Side-chain replacements in a nanobody designed against metallothionein

The target was metallothionein: MSDQQCECHRCIAEQKLGQQVGSMWLPLSSTRMILCPVCGCKRCPKASDHDLACTDSNERGQPGSIYQ

The starting nanobody, numbered sequentially along the chain, was: EVQLLESGGGLVQPGGSLRLSCAASGFTVDNYDMSWVRQAPGKGPEWVSGISEEDGTTYYADSVQGRFTISRDNSKNTLYLQMNSLRAEDTAVYYCARMRDSYYGPPFSISNIISRGQGTLVTVSS

The predicted pose of the binder on its target:
Amino acid sequence: MSDQQCECHRCIAEQKLGQQVGSMWLPLSSTRMILCPVCGCKRCPKASDHDLACTDSNERGQPGSIYQ
Amino acid sequence: EVQLLESGGGLVQPGGSLRLSCAASGFTVDNYDMSWVRQAPGKGPEWVSGISEEDGTTYYADSVQGRFTISRDNSKNTLYLQMNSLRAEDTAVYYCARMRDSYYGPPFSISNIISRGQGTLVTVSS
């Protein structure tokens, strides 16, 4: 059984997910939007940290979200 | 509970106009990309128009460009579609849709719909 690799903002930073373009390192978050795998919202706290619960919400100011 | 309630549909002659409304509750419309999607009888859904939450930029399918105008009123938490110069081909059930974010940005896609209302019927006929 295969599991999908986590690409939340925390995992991007910890596992250094991204690509090298010339002399510049581009984290995955600079090449595409990072979305909650459950609800698809960028402002959902689970998109920032997979250990946080999905809120099914793109409202601004959610605790744990990197967005305001 | 998230709800989207479309209204304003009806029977109109070719060349006529209608304004559709979508009253939203359970979420704030300007925190989401929002769209109008239509479905003619026996056909798949077709994206019509969208408005970006980030900056309010509006987008239109080629088939409606220049005839339809999407807008929102954040104080009423309501989305609108002004439809002018209506044609028989515009006959469909029109749905207001709340959109998930896109991985690579615009354009809008029906595959990104996370909720929609029951729709309002627009019939364009002589």
């Amino acid at each position: 059984m295969s599991d999908q690799q986590c690409e939340c903002h925390r995992c991007i930073a910890e596992q250094k997910l991204g690509q090298q373009v010339g002399s510049m390192w581009l984290p995955l978050s600079s090449t595409r939007m990072i979305l909650c795998p459950v609800c698809g919202c960028k402002r959902c706290p689970k998109a920032s940290d997979h250990d946080l619960a999905c809120t099914d919400s793109n409202e601004r100011g959610q605790p744990g979200s990197i967005y305001q | 509970e998230v709800q989207l309630l479309e209204s304003g549909g009806g029977l109109v002659q070719p060349g006529g106009s209608l304004r559709l409304s979508c009253a939203a509750s359970g979420f704030t419309v300007d925190n989401y990309d929002m769209s109008w999607v239509r479905q003619a009888p026996g056909k798949g859904p077709e994206w019509v128009s969208g408005i970006s939450e980030e900056d309010g930029t509006t987008y239109y399918a080629d088939s409606v460009q220049g005839r339809f105008t999407i807008s929102r009123d954040n104080s009423k938490n309501t989305l609108y579609l002004q439809m002018n110069s209506l044609r028989a081909e515009d006959t469909a059930v029109y749905y207001c849709a709340r959109m998930r974010d896109s991985y690579y940005g615009p354009p809008f896609s029906i595959s990104n719909i996370i909720s929609r209302g029951q729709g309002t019927l627009v019939t364009v006929s002589s």

All structures and outcomes here were computed, and none was confirmed by experiment.

Trial 1 made the replacements N31S and Y32F in the binder's CDR1, and predicted affinity fell. One shortened a polar side chain and the other removed a ring hydroxyl. Neither the start nor the variant could be placed reliably on the target, so no contacts explained the fall. The start remained the baseline, the design on which the next trial was built.

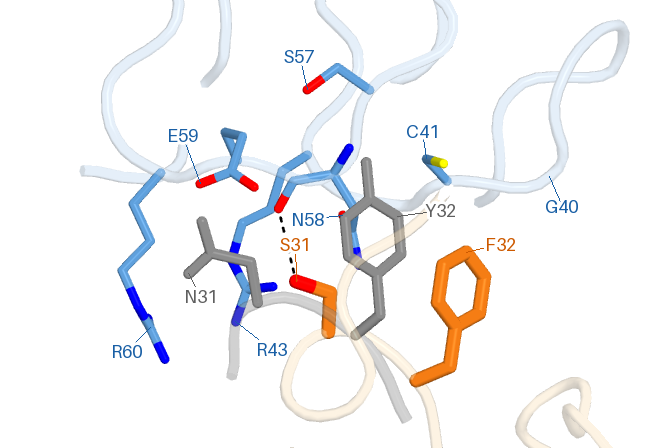
N31S and Y32F near target R43, N58, E59 and R60, with old side chains in gray, new ones in orange and target residues in blue. These views use one predicted model apiece and draw its polar contacts as dashes; the text goes by what most predictions agree on, which may be fewer bonds.

Trial 2 tried D101G and G105D in CDR3, a pair predicted to be harmful. In effect it moved an acid along the loop and put a flexible glycine in its old place. The binding mode was still unresolved, leaving the cause unknown, and the pair was dropped.

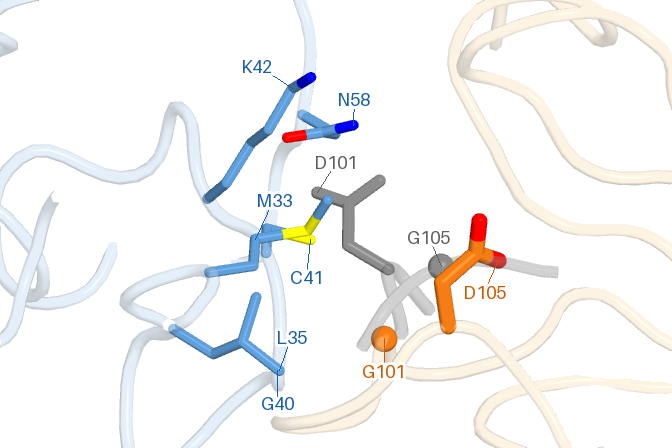
D101G and G105D with target M33, L35, K42 and N58.

Trial 3 combined T28Y with N31R and was expected to give a weaker binder. CDR1 gained bulk and a positive charge, but without a dependable model of the complex, neither could be blamed. The baseline stayed the same.

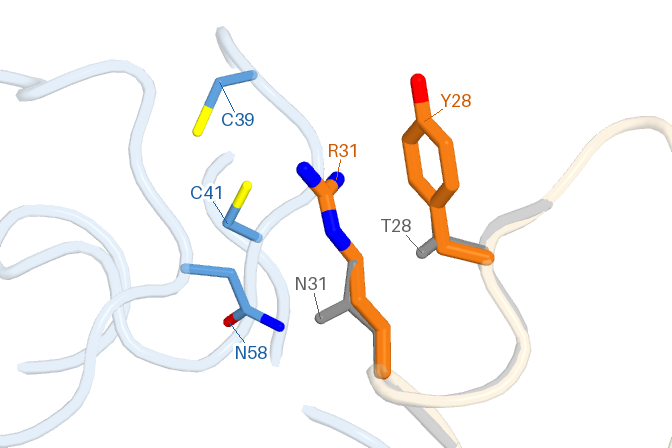
T28Y and N31R near target C39, C41 and N58, with the old binder overlaid on the new pose.

Trial 4 introduced N31D and E53D, and the modelled interface improved. The nanobody now had a well-defined position on the target's loops. Its D31 formed a salt bridge with target R60, lay against target N58 and E59, and hydrogen-bonded through its backbone to target R43 and N58. In CDR2, D53 formed salt bridges with target K42 and R43, a hydrogen bond to target N58, and a bond from its own backbone to target R60. Short acidic side chains plausibly suited this cluster of positive charges, although the trial could not divide the credit between them. Both replacements entered the baseline.

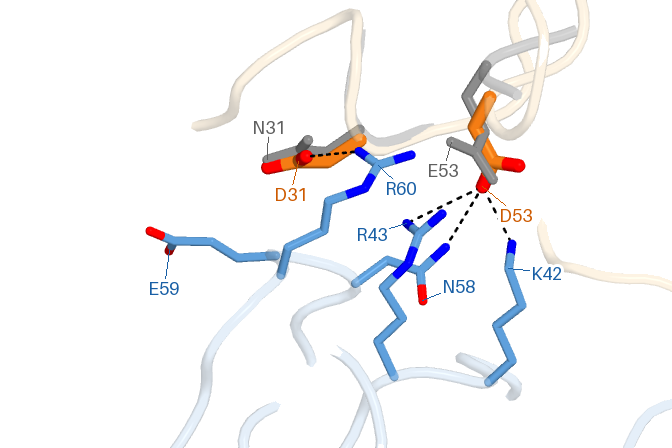
N31D and E53D among target K42, R43, N58, E59 and R60.

Trial 5, D31H with Y103I, was predicted to be deleterious. H31 kept the backbone bonds and added hydrogen bonds to target E59 and the backbone of target R60, but binder positions 30 and 31 both lost their salt bridges to that arginine. In CDR3, I103 preserved the tyrosine's contact with target R32 and its backbone pairing with target M33, yet no longer reached target L35. New bonds from binder T28 to target E59 and from binder E54 to target K42 apparently did not compensate. Neither replacement was kept.

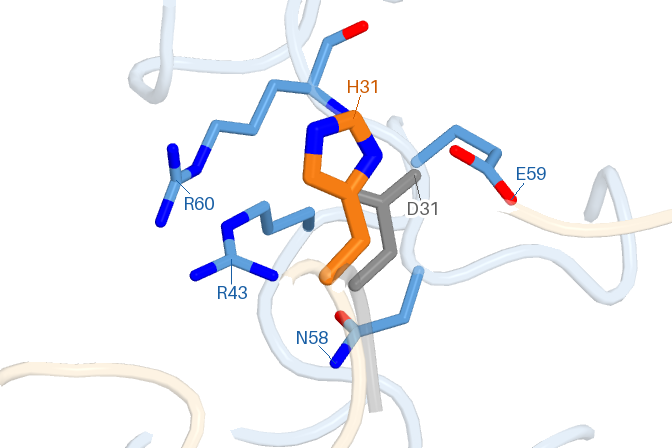
D31H beside target R43, N58, E59 and R60.

Trial 6 paired S102K with Y103E and was predicted to be neutral. Lysine at 102, like serine, only grazed target M33 and L35. E103 made a salt bridge with target R32 where the ring had rested, and retained the contacts with target M33 and L35. Binder D53 lost its hydrogen bond to target N58. A ring at 103 therefore seemed dispensable in this combination, but the baseline was unchanged.

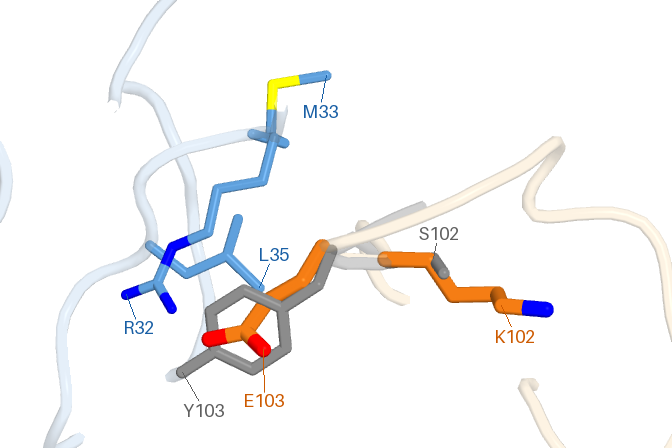
S102K and Y103E beside target R32, M33 and L35.

Trial 7 made D31N and N112E, and predicted affinity stayed about level. The uncharged N31 gave up the salt bridge to target R60 and hydrogen-bonded to target E59, as did binder T28. Binder D30 and D53 also lost their bonds to target R60, while binder R100 gained one to the backbone of target C39. Position 112 had no lasting contact in either form. Gains and losses may have cancelled, and the baseline was retained.

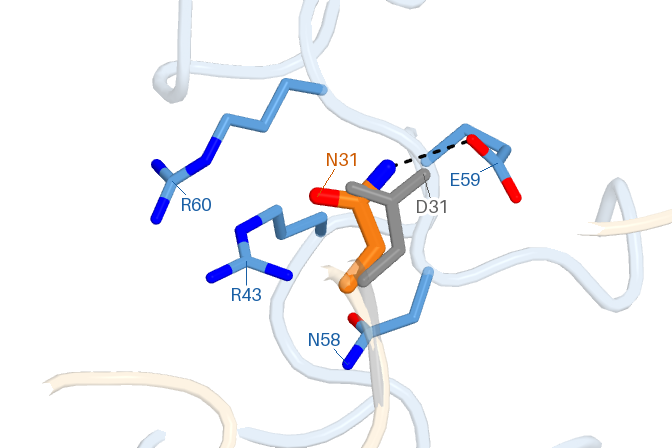
D31N with target R43, N58, E59 and R60.

In trial 8, E54A and S102G, predicted affinity fell sharply. Binder E54 had rested against target K42, while S102 had made only glancing contact. The variant had no trustworthy placement and was discarded. Removing an acid beside a lysine, or loosening CDR3 with glycine, could each have contributed.

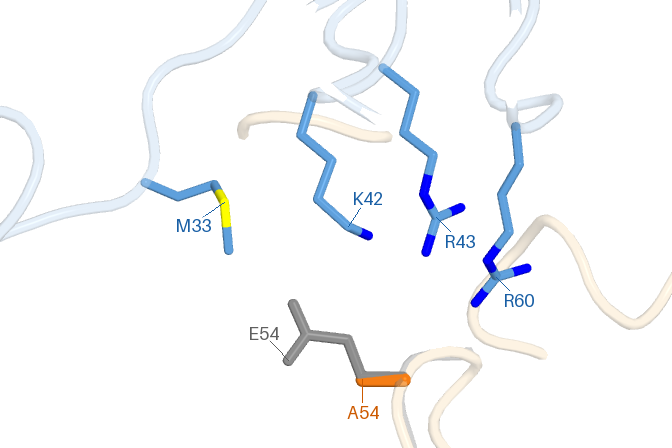
E54A overlaid on the earlier pose, near target M33, K42, R43 and R60.

Trial 9 tested E54Y with Y103L, and the result was expected to be a weaker binder. It removed both the acid next to target K42 and the ring lying against target R32 and L35. The new complex was too uncertain to show which loss mattered, and the baseline stood.

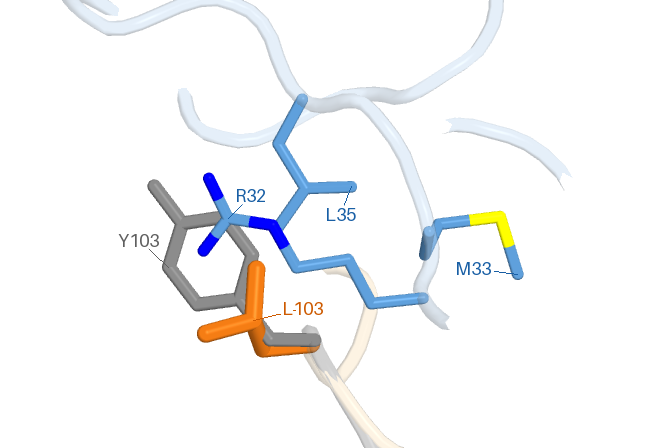
Y103L beside target R32, M33 and L35.

Trial 10, D53I with R100I, was predicted to be very harmful. No reliable binding mode remained. Binder R100 had no persistent target contact in the baseline, so suspicion fell on position 53, where a hydrocarbon could not replace the salt bridges to target K42 and R43. An effect of R100I on loop shape was also possible. Both were rejected.

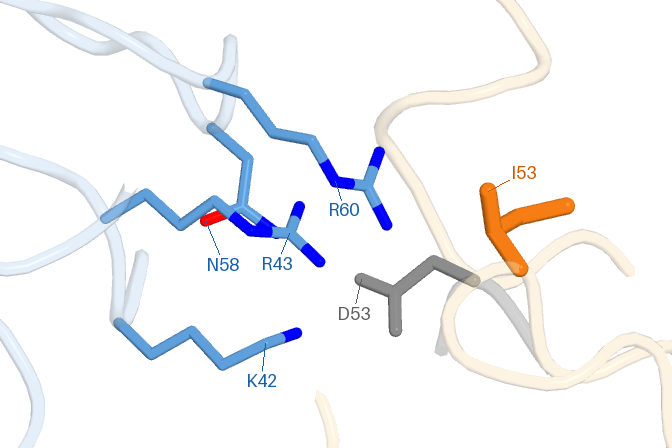
D53I overlaid on the earlier pose, among target K42, R43, N58 and R60.

Trial 11 brought in Y32D and S102V, and predicted affinity rose greatly. Binder Y32 had leaned on target N58 and bonded to its backbone, whereas the smaller D32 simply hydrogen-bonded to that asparagine. V102 still only brushed target M33 and L35. Meanwhile binder D31 lost its salt bridge to target R60, and both D31 and D53 lost hydrogen bonds to target N58. These contacts did not explain so large a gain. Extra negative charge near a basic site may have helped, or the branched valine may have steadied CDR3. This variant became the baseline.

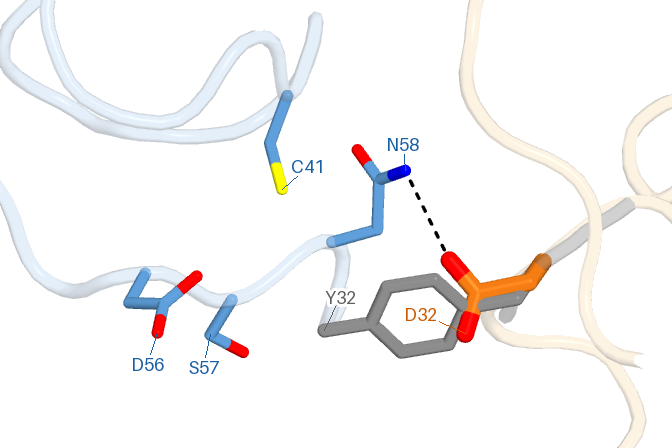
Y32D near target C41, D56, S57 and N58.

Trial 12 made E54D and Y103F, and the modelled interface deteriorated severely. The nanobody shifted position. Its residue 54 left target K42 for target Q68, and residue 103 left target R32, M33 and L35 for a faint contact with target I66 and Y67. Binder D31 also came away from target E59. Even chemically conservative replacements could thus reorganize the predicted complex, and the pair was not adopted.

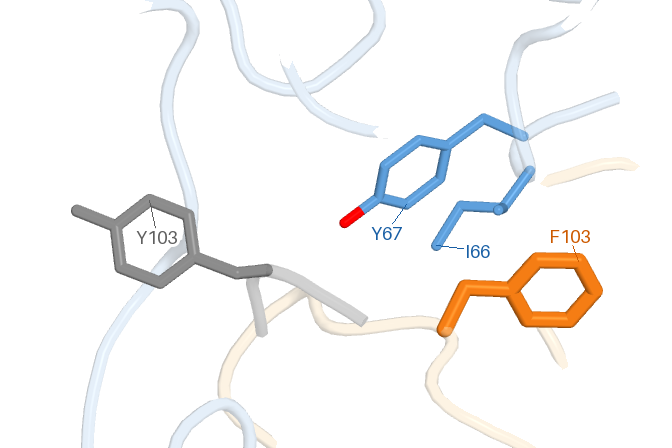
Y103F near target I66 and Y67, with the old binder overlaid on the new pose.

Trial 13 combined D53Q and Y103L, giving what was expected to be a much weaker binder. Glutamine lacked the charge to form salt bridges with target K42 and R43, and leucine offered no flat ring to target R32. Either might have mattered, but the variant could not be positioned with confidence, and it was set aside.

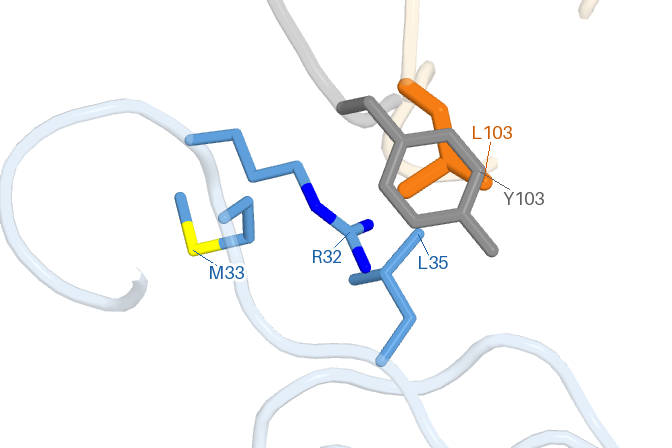
Y103L overlaid on the earlier pose, beside target R32, M33 and L35.

Trial 14, D31E with D53N, was predicted to be strongly deleterious. The binding mode became uncertain. Asparagine nearly matched aspartate in shape, which suggested that position 53 needed its charge, although the longer E31 might also have fitted poorly against target N58 and E59. The baseline kept both aspartates.

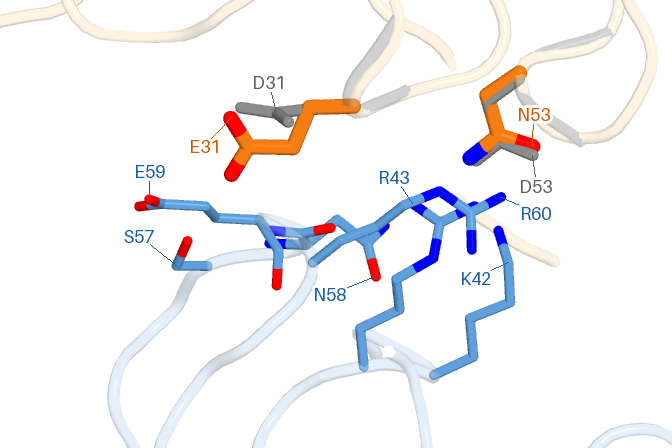
D31E and D53N overlaid on the earlier pose, among target K42, R43, N58, E59 and R60.

Trial 15 introduced D101L and Y104W, and predicted affinity dropped steeply. Binder D101 had held target K42 by a salt bridge and a hydrogen bond to its backbone, while also bonding to target N58 and touching target L35. A leucine side chain could supply none of those polar interactions, and tryptophan added bulk where Y104 had met target R32. With no credible complex to inspect, both explanations remained inferences. The pair was dropped.

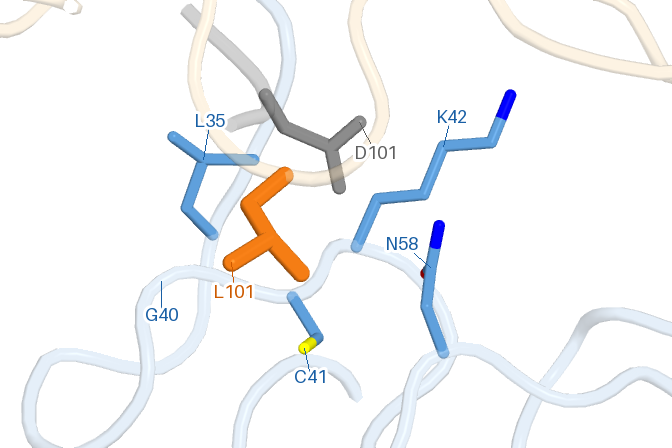
D101L among target L35, G40, C41, K42 and N58.

Trial 16 exchanged neighbouring acids through D53E and E54D, which was predicted to be highly harmful. Net charge was unchanged, yet the nanobody no longer settled convincingly on the target. Carboxylate placement near target K42 and R43 therefore seemed to matter as well as charge, in agreement with trial 4. The baseline was left as it was.

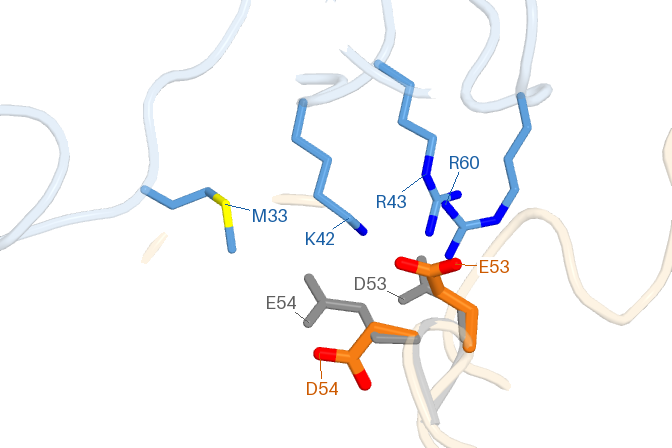
D53E and E54D overlaid on the earlier pose, near target M33, K42, R43 and R60.

In trial 17, D31N and G105E, the modelled interface deteriorated. N31 kept the aspartate's contacts and, along with binder T28, gained hydrogen bonding to target E59. Position 105 had no stable contact before or after, but binder E54 lost touch with target K42. The cause was unclear, particularly as D31N had been part of a neutral pair in trial 7. Neither replacement was carried forward.

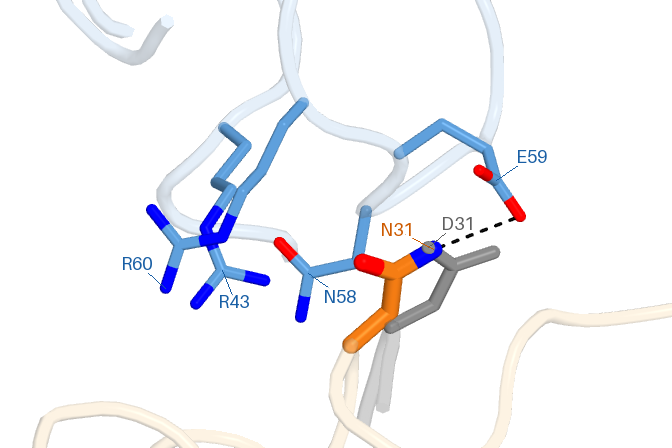
D31N next to target R43, N58, E59 and R60.

Trial 18 tried E54W with V102Y and was expected to yield a far weaker binder. Large rings replaced the acid beside target K42 and the small residue skimming target M33 and L35. Crowding or lost charge attraction was plausible, though the structure was too doubtful to tell. The baseline held.

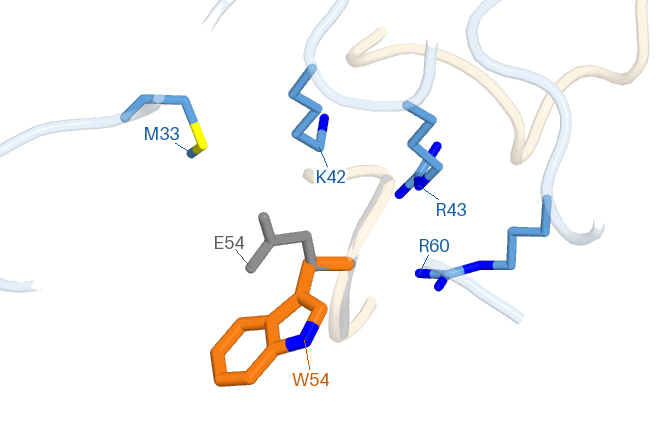
E54W overlaid on the earlier pose, near target M33, K42, R43 and R60.

Trial 19 paired Y103F with I114K and was predicted to be beneficial. F103 lay against target R32 and L35 and paired with the backbone of target M33, just as tyrosine had, so those contacts did not require the hydroxyl. K114 came lightly against target C41 and D56, where isoleucine had made no regular contact, perhaps adding a weak attraction to the acid. Neither replacement was isolated, but the result suggested that the shift in trial 12 owed more to E54D, or to that combination, than to phenylalanine alone. Both were kept.

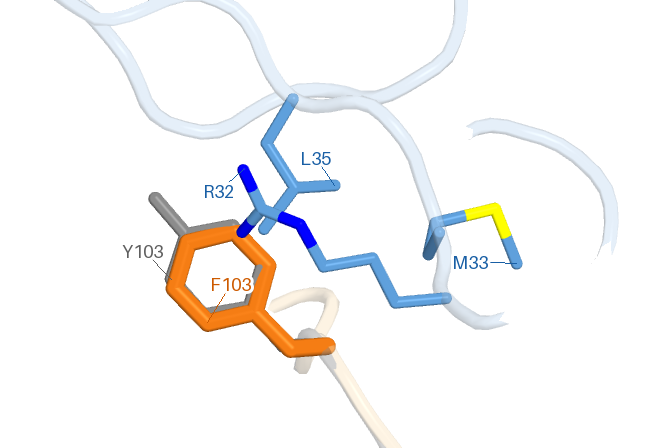
Y103F beside target R32, M33 and L35.

The best design overall carried N31D, Y32D, E53D, S102V, Y103F and I114K. It had a confidently modelled interface and was expected to be a far stronger binder than the start. Its sequence was: EVQLLESGGGLVQPGGSLRLSCAASGFTVDDDDMSWVRQAPGKGPEWVSGISDEDGTTYYADSVQGRFTISRDNSKNTLYLQMNSLRAEDTAVYYCARMRDVFYGPPFSISNIKSRGQGTLVTVSS

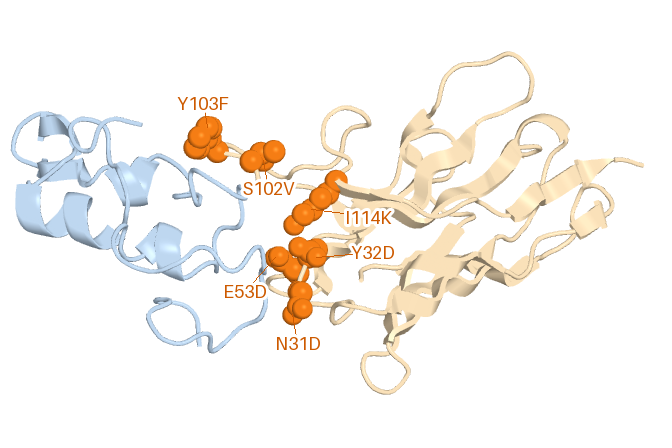
The whole final complex, with the target in pale blue, the binder in pale orange and side chains that differ from the start as orange spheres.

Taken together, the predictions favored precisely placed acids around target K42, R43 and N58. Binder D53 bridged to the lysine and arginine, D101 engaged the lysine and asparagine, and D32 hydrogen-bonded to the asparagine. Binder D31 contributed a backbone bond to target R43 and close contact with target N58 and E59, while its earlier salt bridge to target R60 appeared dispensable. At target R32, M33 and L35, the favored design offered aromatic residues at 103 and 104, with the backbone of 103 paired to the methionine, although glutamate at 103 was tolerated in one combination. It also kept glutamate at 54 and had valine at 102 and lysine at 114 on the fringe of the interface.

The predictions disfavored variants that neutralized or lengthened binder D53, replaced E54 or D101, put leucine or isoleucine at 103, or put glycine or tyrosine at 102. Because every replacement came with a partner, these preferences were best supported where they recurred, above all for aspartate at 53 and glutamate at 54.